# Designing a minibinder for a thiazole biosynthesis enzyme

A leucine, set in a loop between a glycine and a proline, is the landmark of this site. The target is a putative 4-methyl-5(B-hydroxyethyl)-thiazol monophosphate biosynthesis enzyme, possibly just one domain of it, and the binder is a helical miniprotein of 69 residues. All structures and binding effects described here are computed, and none has been tested by experiment.

Target sequence: MKALVVIANGSEELEAVTIIDILARAKIQVTTATINSNLETACSRGVKIMADKFLSECNEQYDVIAIPGGLPGADNLAGSQLLIQKIKEQLAANRFVAAICASPAIVLEGNGIIEGRKCTAYPSFQPKLANQSAVHQRVVVDNHLITSQAPGSAIEFSLEIIRQLKGEEAMREVEKPLVLSFKY

Starting binder: QSIADRYGANYREAAIEAMLNEVKELLKKSNSPKLREEYEEYKKLREEGYDDYDLYAKLYSLKKELKKQ

Structure prediction before any mutation:
């Protein structure tokens, strides 16, 4: 199983690192790609992440493309024609796209990608989503679109990606060692 | 000089300021009393210390509406 996590300057580092960490715990091969011209990515609150590759070098098939939020990370990601093309191709091929926080609204809905699917986003961005039926849920799955709200739901979001890719048992095996105060 | 050098590690503030400046320029061209009122509401929320994501979402919405004119 292969995952592509795409970051930009201003990406939400807590969301990005949580996705990378938790998917890796599931033995998913994670590639971190940047849309920047430099592999070093300066995240929204100043954490620096060295991406594995530039997005232009990521020409393999991925079982999921995961998109963190962040200010201005979501806007920077939304402006990448290459990223938007890869996301559209991913969904057209019935493969997963996962977006969290501001990215479901800014990256996906803002580029006409959601097409009426159920989804959620950061609370302040939820009114921007055309389909309002599921916006209050912490993690929403509709076909191959997985969305979630915030850094506080990033673990739940990542566990749901594992459930969709590898099933319930694989997700529970990752969840137990996280020592959550709740059962996902 | 990079954005990081100008604002340190504070890309959030740089992004908010950039969008605010764009909204101000678009407002100069707008005749909408409603959108000007929404801008005044944004300023009040900013003074009250609302969260960065809430402020950014408000500016984002205002920018989208101004560009429709």
């Amino acid at each position: 199983m292969k995952a592509l996590v795409v970051i930009a300057n201003g990406s939400e580092e807590l969301e990005a690192v949580t996705i990378i960490d938790i998917l890796a715990r599931a033995k998913i091969q994670v590639t971190t790609a940047t849309i920047n011209s430099n592999l070093e990515t300066a995240c929204s609150r100043g954490v620096k992440i060295m991406a594995d590759k530039f997005l232009s070098e990521c020409n393999e098939q991925y079982d999921v493309i995961a998109i963190p939020g962040g200010l201005p990370g979501a806007d920077n990601l939304a402006g990448s024609q290459l990223l938007i093309q890869k996301i559209k191709e991913q969904l057209a091929a019935n493969r997963f796209v996962a977006a969290i926080c501001a990215s479901p609204a800014i990256v996906l809905e803002g580029n006409g990608i959601i097409e009426g699917r159920k989804c959620t986003a950061y609370p302040s961005f939820q009114p921007k989503l055309a389909n309002q039926s599921a916006v209050h849920q912490r993690v929403v799955v509709d076909n191959h679109l997985i969305t979630s709200q915030a850094p506080g739901s990033a673990i739940e979001f990542s566990l749901e990606i594992i459930r969709q890719l590898k099933g319930e048992e694989a997700m529970r095996e990752v969840e137990k060692p996280l020592v959550l105060s709740f059962k996902y | 000089q990079s954005i990081a050098d100008r604002y340190g590690a504070n890309y959030r503030e740089a992004a908010i300021e950039a969008m605010l400046n764009e909204v101000k320029e678009l407002l100069k061209k707008s005749n909408s009393p409603k959108l000007r009122e929404e801008y005044e509401e944004y300023k009040k929320l900013r003074e009250e210390g609302y969260d960065d994501y809430d402020l950014y979402a408000k500016l984002y919405s205002l920018k989208k509406e101004l560009k429709k004119q």

The leucine is the target's L71. The site also includes the loop residues S44, R45, P72 and Y122, and the helical residues D75, I106, S124, F125 and K128. The starting binder meets it with Y11, R12 and A15 on helix 2, and with Y53, Y56, A57 and Y60 on helix 4. Each mutant is made from the best design so far and compared with it.

## 1. A to V at position 15

With A to V introduced at position 15, the predicted affinity of the binder for the target falls. The binder's A15, on helix 2, rests against the target's P72, whereas the valine mutant has no reliable modelled placement. Valine is larger, branches close to the backbone and favors helices less than alanine, so crowding or helix strain could be responsible. The alanine stays.

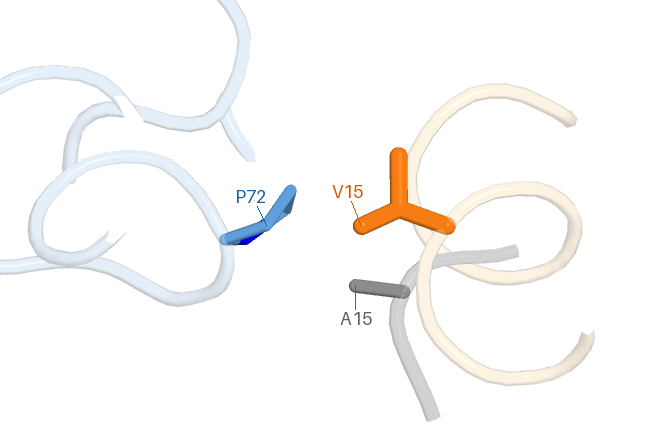
The swap of A to V at position 15 beside the target's P72, with the old side chain in gray, the new one in orange and target residues in blue. Only one of the repeated predictions is pictured each time, with dashes for its possible hydrogen bonds; the discussion ignores those that don't recur across predictions.

## 2. R to P at position 12 and A to M at position 15

Predicted affinity following R to P at position 12 and A to M at position 15 turns out lower. The binder's R12 lies against the target's L71 and R45, despite sharing the latter's charge, and A15 touches P72. The mutant cannot be placed with confidence. Proline inside a helix removes a backbone hydrogen bond, and methionine needs more room than alanine, so either swap could be at fault. Neither is kept.

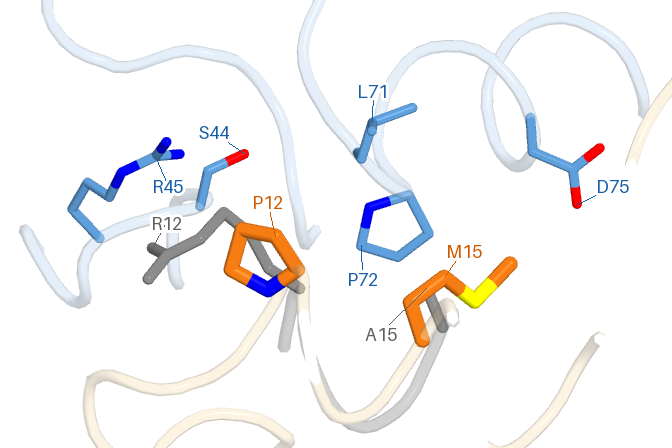
R to P at position 12 and A to M at position 15, with the target's S44, R45, L71, P72 and D75.

## 3. Y to M at position 53

Introduced into the binder, Y to M at position 53 gives a predicted affinity that is greatly improved. On helix 4, the tyrosine touches the target's L71, C101 and Y122. Methionine keeps L71 and Y122 and trades C101 for F125. A slimmer, flexible side chain probably fits among these hydrophobic groups more easily than a rigid ring. This mutant becomes the best design so far.

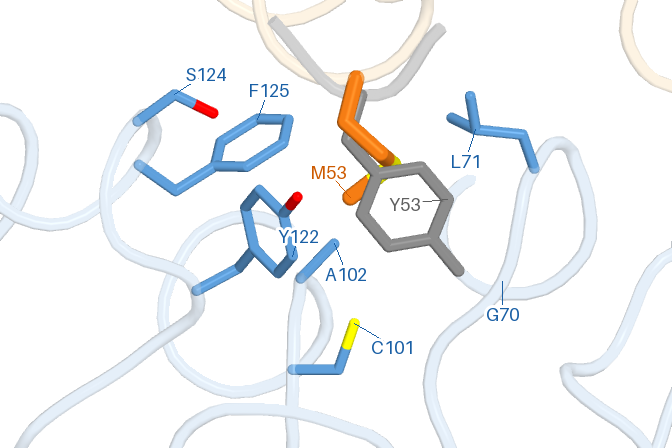
Y to M at position 53, among target residues including L71, C101, Y122 and F125.

## 4. Y to L at position 56 and S to N at position 61

Judged against the best design so far, the mutant with Y to L at position 56 and S to N at position 61 has a much looser predicted hold on the target. Before the swaps, the binder's Y56 leans on the target's L71 and D75 and hydrogen-bonds to D75, while S61 hydrogen-bonds to K128. Afterward there is no dependable model of the complex. Leucine cannot supply the bond to D75, a plausible cost, but its effect cannot be separated from that of the asparagine. Both are dropped.

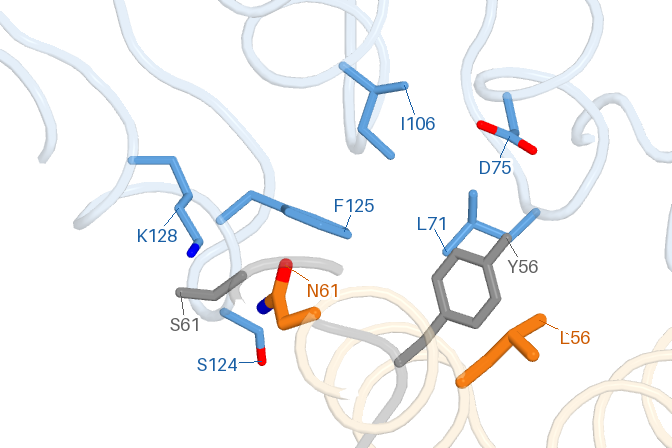
Y to L at position 56 and S to N at position 61, with target residues including L71, D75 and K128.

## 5. Y to P at position 11

With Y to P at position 11, predicted binding holds steady. The tyrosine touches the target's A42 and P72, while proline touches S44 instead. The large ring therefore seems dispensable. Position 11 lies early in helix 2, where proline is generally easier to accommodate than in mid-helix. With no clear gain, Y11 is retained.

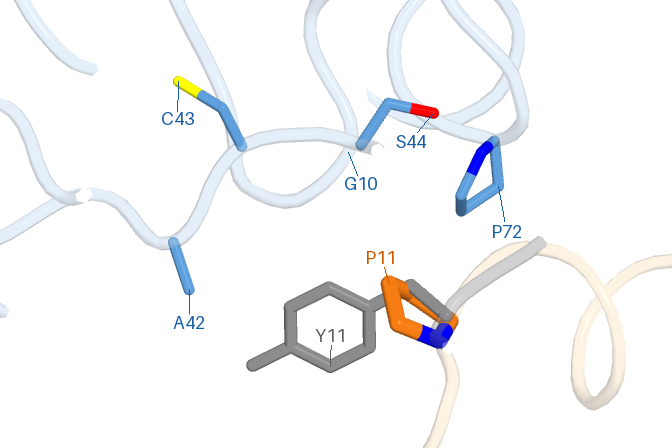
Y to P at position 11, near the target's A42, S44 and P72.

## 6. Y to V at position 60

One would expect the mutant with Y to V at position 60, compared with the best design so far, to bind the target much more weakly. The binder's Y60 lies against the target's I106 and F125, and with valine the binder's position becomes uncertain. Valine is hydrophobic too, but it is probably too short to cover the surface that the ring reaches. Tyrosine remains.

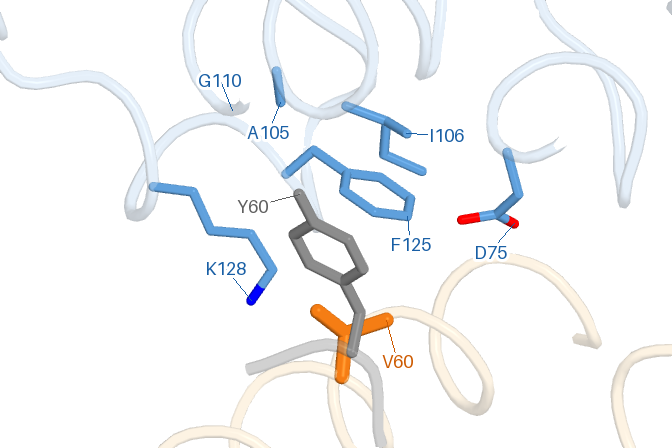
Y to V at position 60, with target residues including I106, F125 and K128.

## 7. Y to H at position 56

With Y to H introduced at position 56, predicted affinity rises. Histidine preserves the contact with the target's L71 and the hydrogen bond to D75, and it picks up F125. Elsewhere, the binder's A15 and D52 now reach L71, while M53 lets go of L71 and F125. The smaller ring may let both helices settle around the leucine while still giving the aspartate a partner. H56 joins M53 in the best design so far.

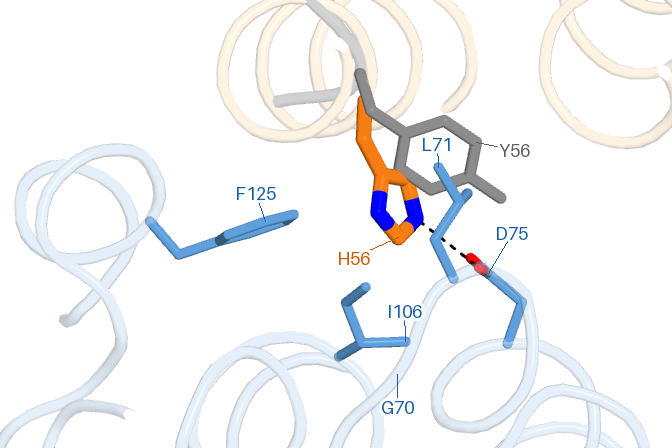
Y to H at position 56, near the target's L71, D75 and F125.

## 8. S to D at position 61

Predicted affinity following S to D at position 61 turns out lower. Aspartate replaces serine's hydrogen bond to the target's K128 with a salt bridge. The binder's M53 regains L71 and F125, but R12 and A15 both lose L71, and R12 loses a hydrogen bond to S44. An exposed salt bridge often contributes little, and this one apparently does not make up for the contacts lost along helix 2. Serine is kept.

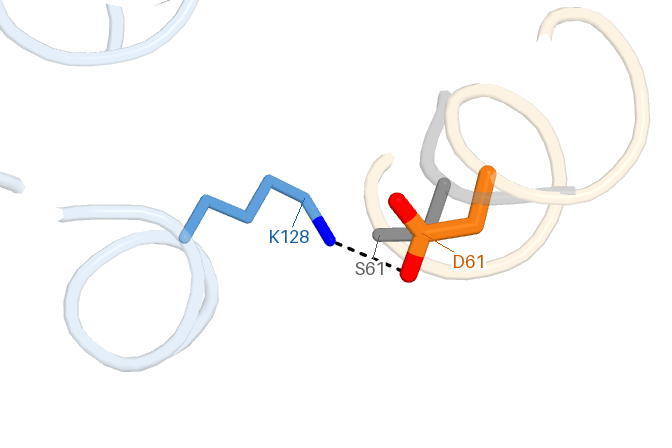
S to D at position 61, beside the target's K128.

## 9. Y to F at position 7 and R to M at position 12

Together, Y to F at position 7 and R to M at position 12 give a predicted affinity that is compromised. Position 7, on helix 1, has no consistent target contact with either ring. The binder's R12 hydrogen-bonds to the target's S44 and touches S44, R45 and L71, of which methionine keeps only L71. The binder's A15, I16 and D52 also lose L71, although M53 regains it.

Removing a positive charge near R45 thus brings no net benefit in this pair. The loss of arginine is the likelier cause, though an indirect effect from position 7 is possible. Neither swap goes forward.

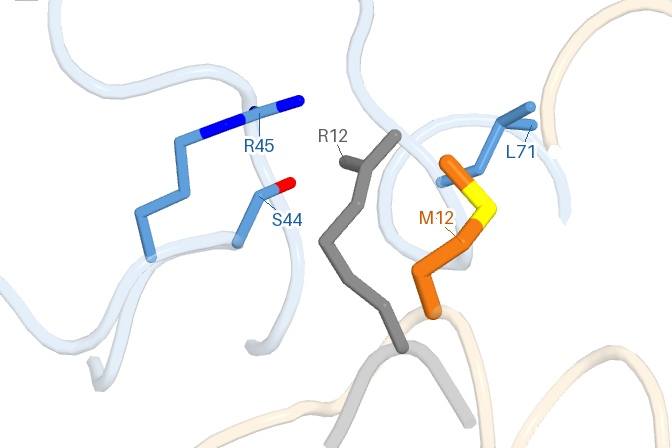
R to M at position 12, with the target's S44, R45 and L71.

## 10. Y to Q at position 11 and A to V at position 57

Against the best design so far, the predicted hold of the mutant with Y to Q at position 11 and A to V at position 57 is far looser. The binder's Y11 now touches the target's N9, G10 and P72 and hydrogen-bonds to the backbone of G10. Glutamine gives up that packing and bonds to the backbone of G10, A42 and C43.

Valine still touches the target's S124 and F125, but alanine's backbone hydrogen bond to K128 disappears, as does the contact between the binder's Y60 and K128. Extra bulk may displace helix 4, although neither swap is isolated here. Both are discarded.

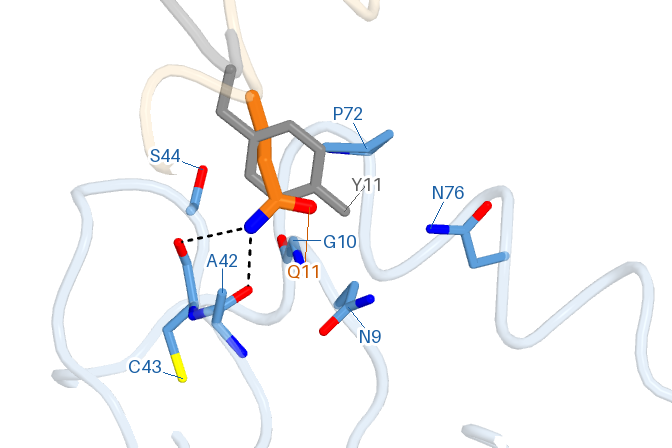
Y to Q at position 11, with target residues including G10, A42, C43 and P72.

## 11. H to N at position 56 and Y to I at position 60

With H to N at position 56 and Y to I at position 60, predicted binding weakens sharply. The binder's H56 touches the target's L71 and F125 and bonds to D75, while Y60 covers I106, F125 and K128. No trustworthy arrangement emerges for the mutant. Both rings against F125 are replaced at once, and the result agrees with the earlier valine at position 60, but the asparagine may share the blame. H56 and Y60 stay.

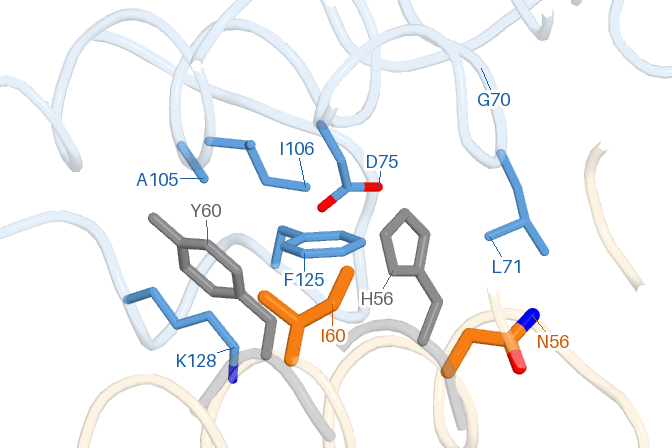
H to N at position 56 and Y to I at position 60, laid onto the earlier design's pose near the target's L71, D75, I106 and F125.

## 12. S to R at position 61

One would expect the mutant with S to R at position 61 to bind about as tightly as the best design so far. Arginine rests against the target's K128 in place of serine's hydrogen bond. Since a like charge is tolerated here and an opposite charge does worse, simple charge pairing seems a poor guide to this position. Serine remains.

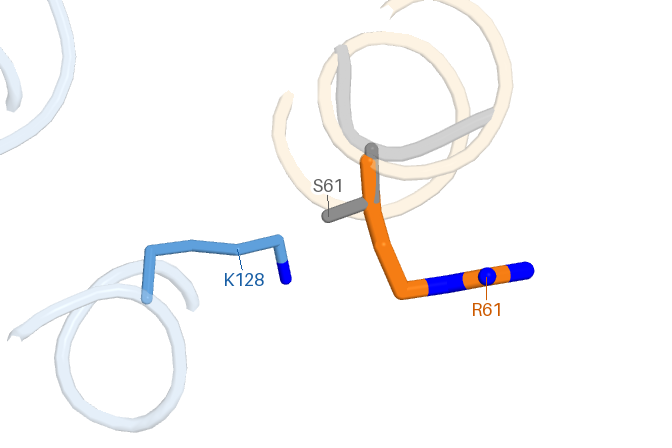
S to R at position 61, next to the target's K128.

## 13. Y to Q at position 11 and M to W at position 53

With Y to Q at position 11 and M to W at position 53 introduced, predicted affinity falls. Glutamine again trades tyrosine's contacts for hydrogen bonds to the target's backbone, here at A42 and C43. Tryptophan adds G70 and L71 to methionine's contact with Y122.

Elsewhere, the binder's A4 reaches the target's G46 and S61 leans on K128, but A15 loses L71, and R12 stops resting against S44 and shifts its hydrogen bond to that residue's backbone. A large ring at position 53 may crowd the site, though glutamine could also be responsible. Neither is adopted.

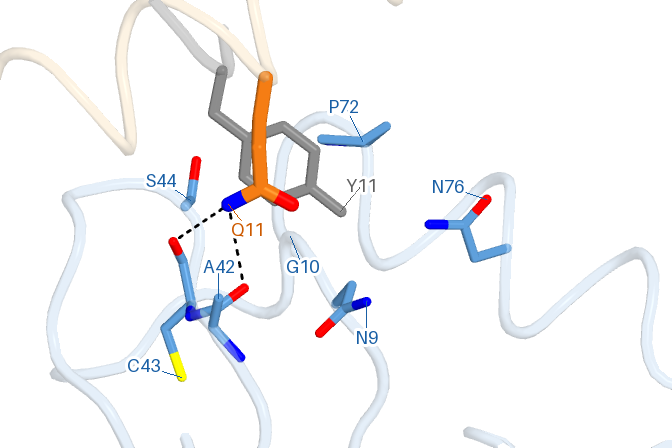
Y to Q at position 11, near the target's A42, C43, S44 and P72.

## 14. I to F at position 16

Predicted affinity following I to F at position 16 turns out much lower. The binder's I16, on helix 2, touches the target's L71, whereas phenylalanine finds no lasting contact. The binder's A15 also loses L71, and R12 loses its bond to S44 and its contact with R45. Although M53 recovers L71 and F125, the ring appears to unseat helix 2. Isoleucine stays.

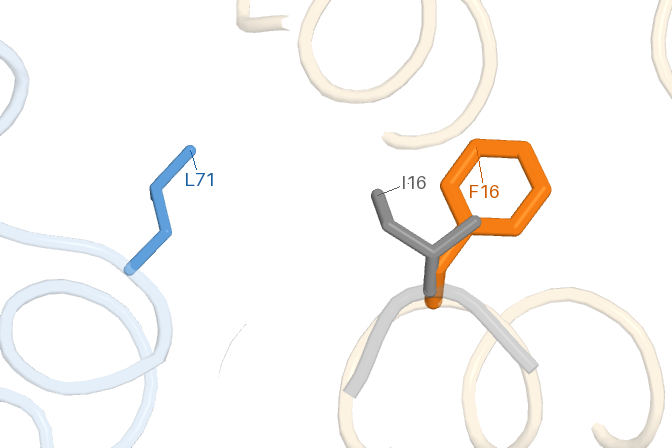
I to F at position 16, beside the target's L71.

## 15. Y to P at position 11 and M to T at position 53

Introduced together, Y to P at position 11 and M to T at position 53 give a predicted affinity that is improved. Proline exchanges tyrosine's contacts with the target's N9, G10 and P72 for one with S44. Threonine touches Y122, just as methionine does, so the contacts do not explain the gain. Proline alone made little difference earlier, but that was before H56, and neither swap can take sole credit. Both enter the best design so far.

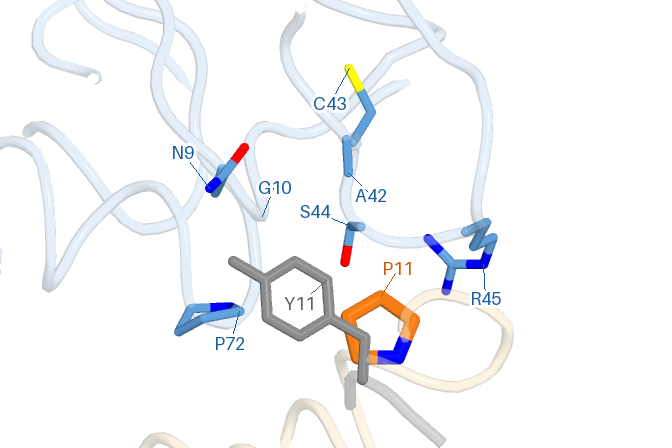
Y to P at position 11, with target residues including N9, G10, S44 and P72.

## 16. H to Y at position 56

Judged against the best design so far, the mutant with H to Y at position 56 has a far looser predicted hold. The restored tyrosine still touches the target's L71 and hydrogen-bonds to D75, but it lacks histidine's contact with F125. The binder's A15, I16 and D52 all lose L71. This mirrors the seventh mutant and supports the inference that the shorter ring lets its neighbors close in. Histidine is retained.

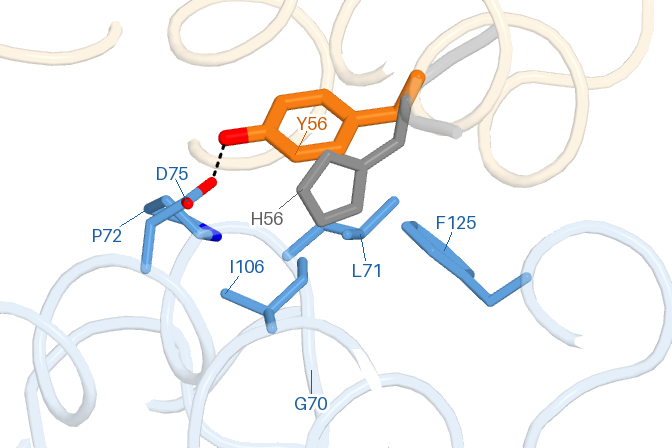
H to Y at position 56, with target residues including L71, D75 and F125.

## What the target wants from a binder

The best design overall is the fifteenth mutant, with Y to P at position 11, Y to T at position 53 and Y to H at position 56 relative to the start. Its predicted binding is far stronger, and its interface is modelled with confidence.

Final binder: QSIADRYGANPREAAIEAMLNEVKELLKKSNSPKLREEYEEYKKLREEGYDDTDLHAKLYSLKKELKKQ

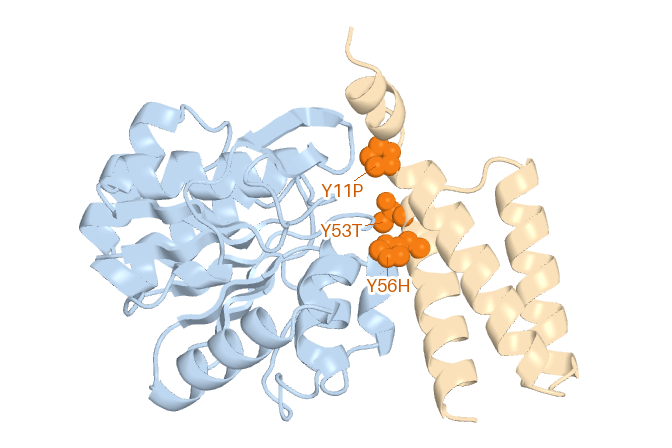
The final complex, with the target in pale blue, the binder in pale orange and the side chains that differ from the start as orange spheres.

The predictions favor surrounding the target's L71 from both helices, using the binder's R12, A15, I16, D52 and H56. On helix 2, they favor a small side chain at position 15 against P72, isoleucine over phenylalanine at position 16 and, less certainly, arginine at position 12 for its bond to S44. Position 11 can do without a ring.

On helix 4, they favor histidine at position 56, which bonds to the target's D75 while touching L71 and F125, and a large aromatic at position 60 over I106, F125 and K128. Position 53 appears best served by a modest side chain against Y122, such as threonine or methionine. The binder's D54 hydrogen-bonds to S124, and A57 sits against S124 and F125, although neither is varied on its own.

The predictions argue against added bulk at positions 15 and 16 and possibly 57, large rings at position 53, tyrosine at position 56, short branched side chains at position 60 and aspartate at position 61. They favor keeping helix 2 seated against L71 over gaining a salt bridge at the edge of the site.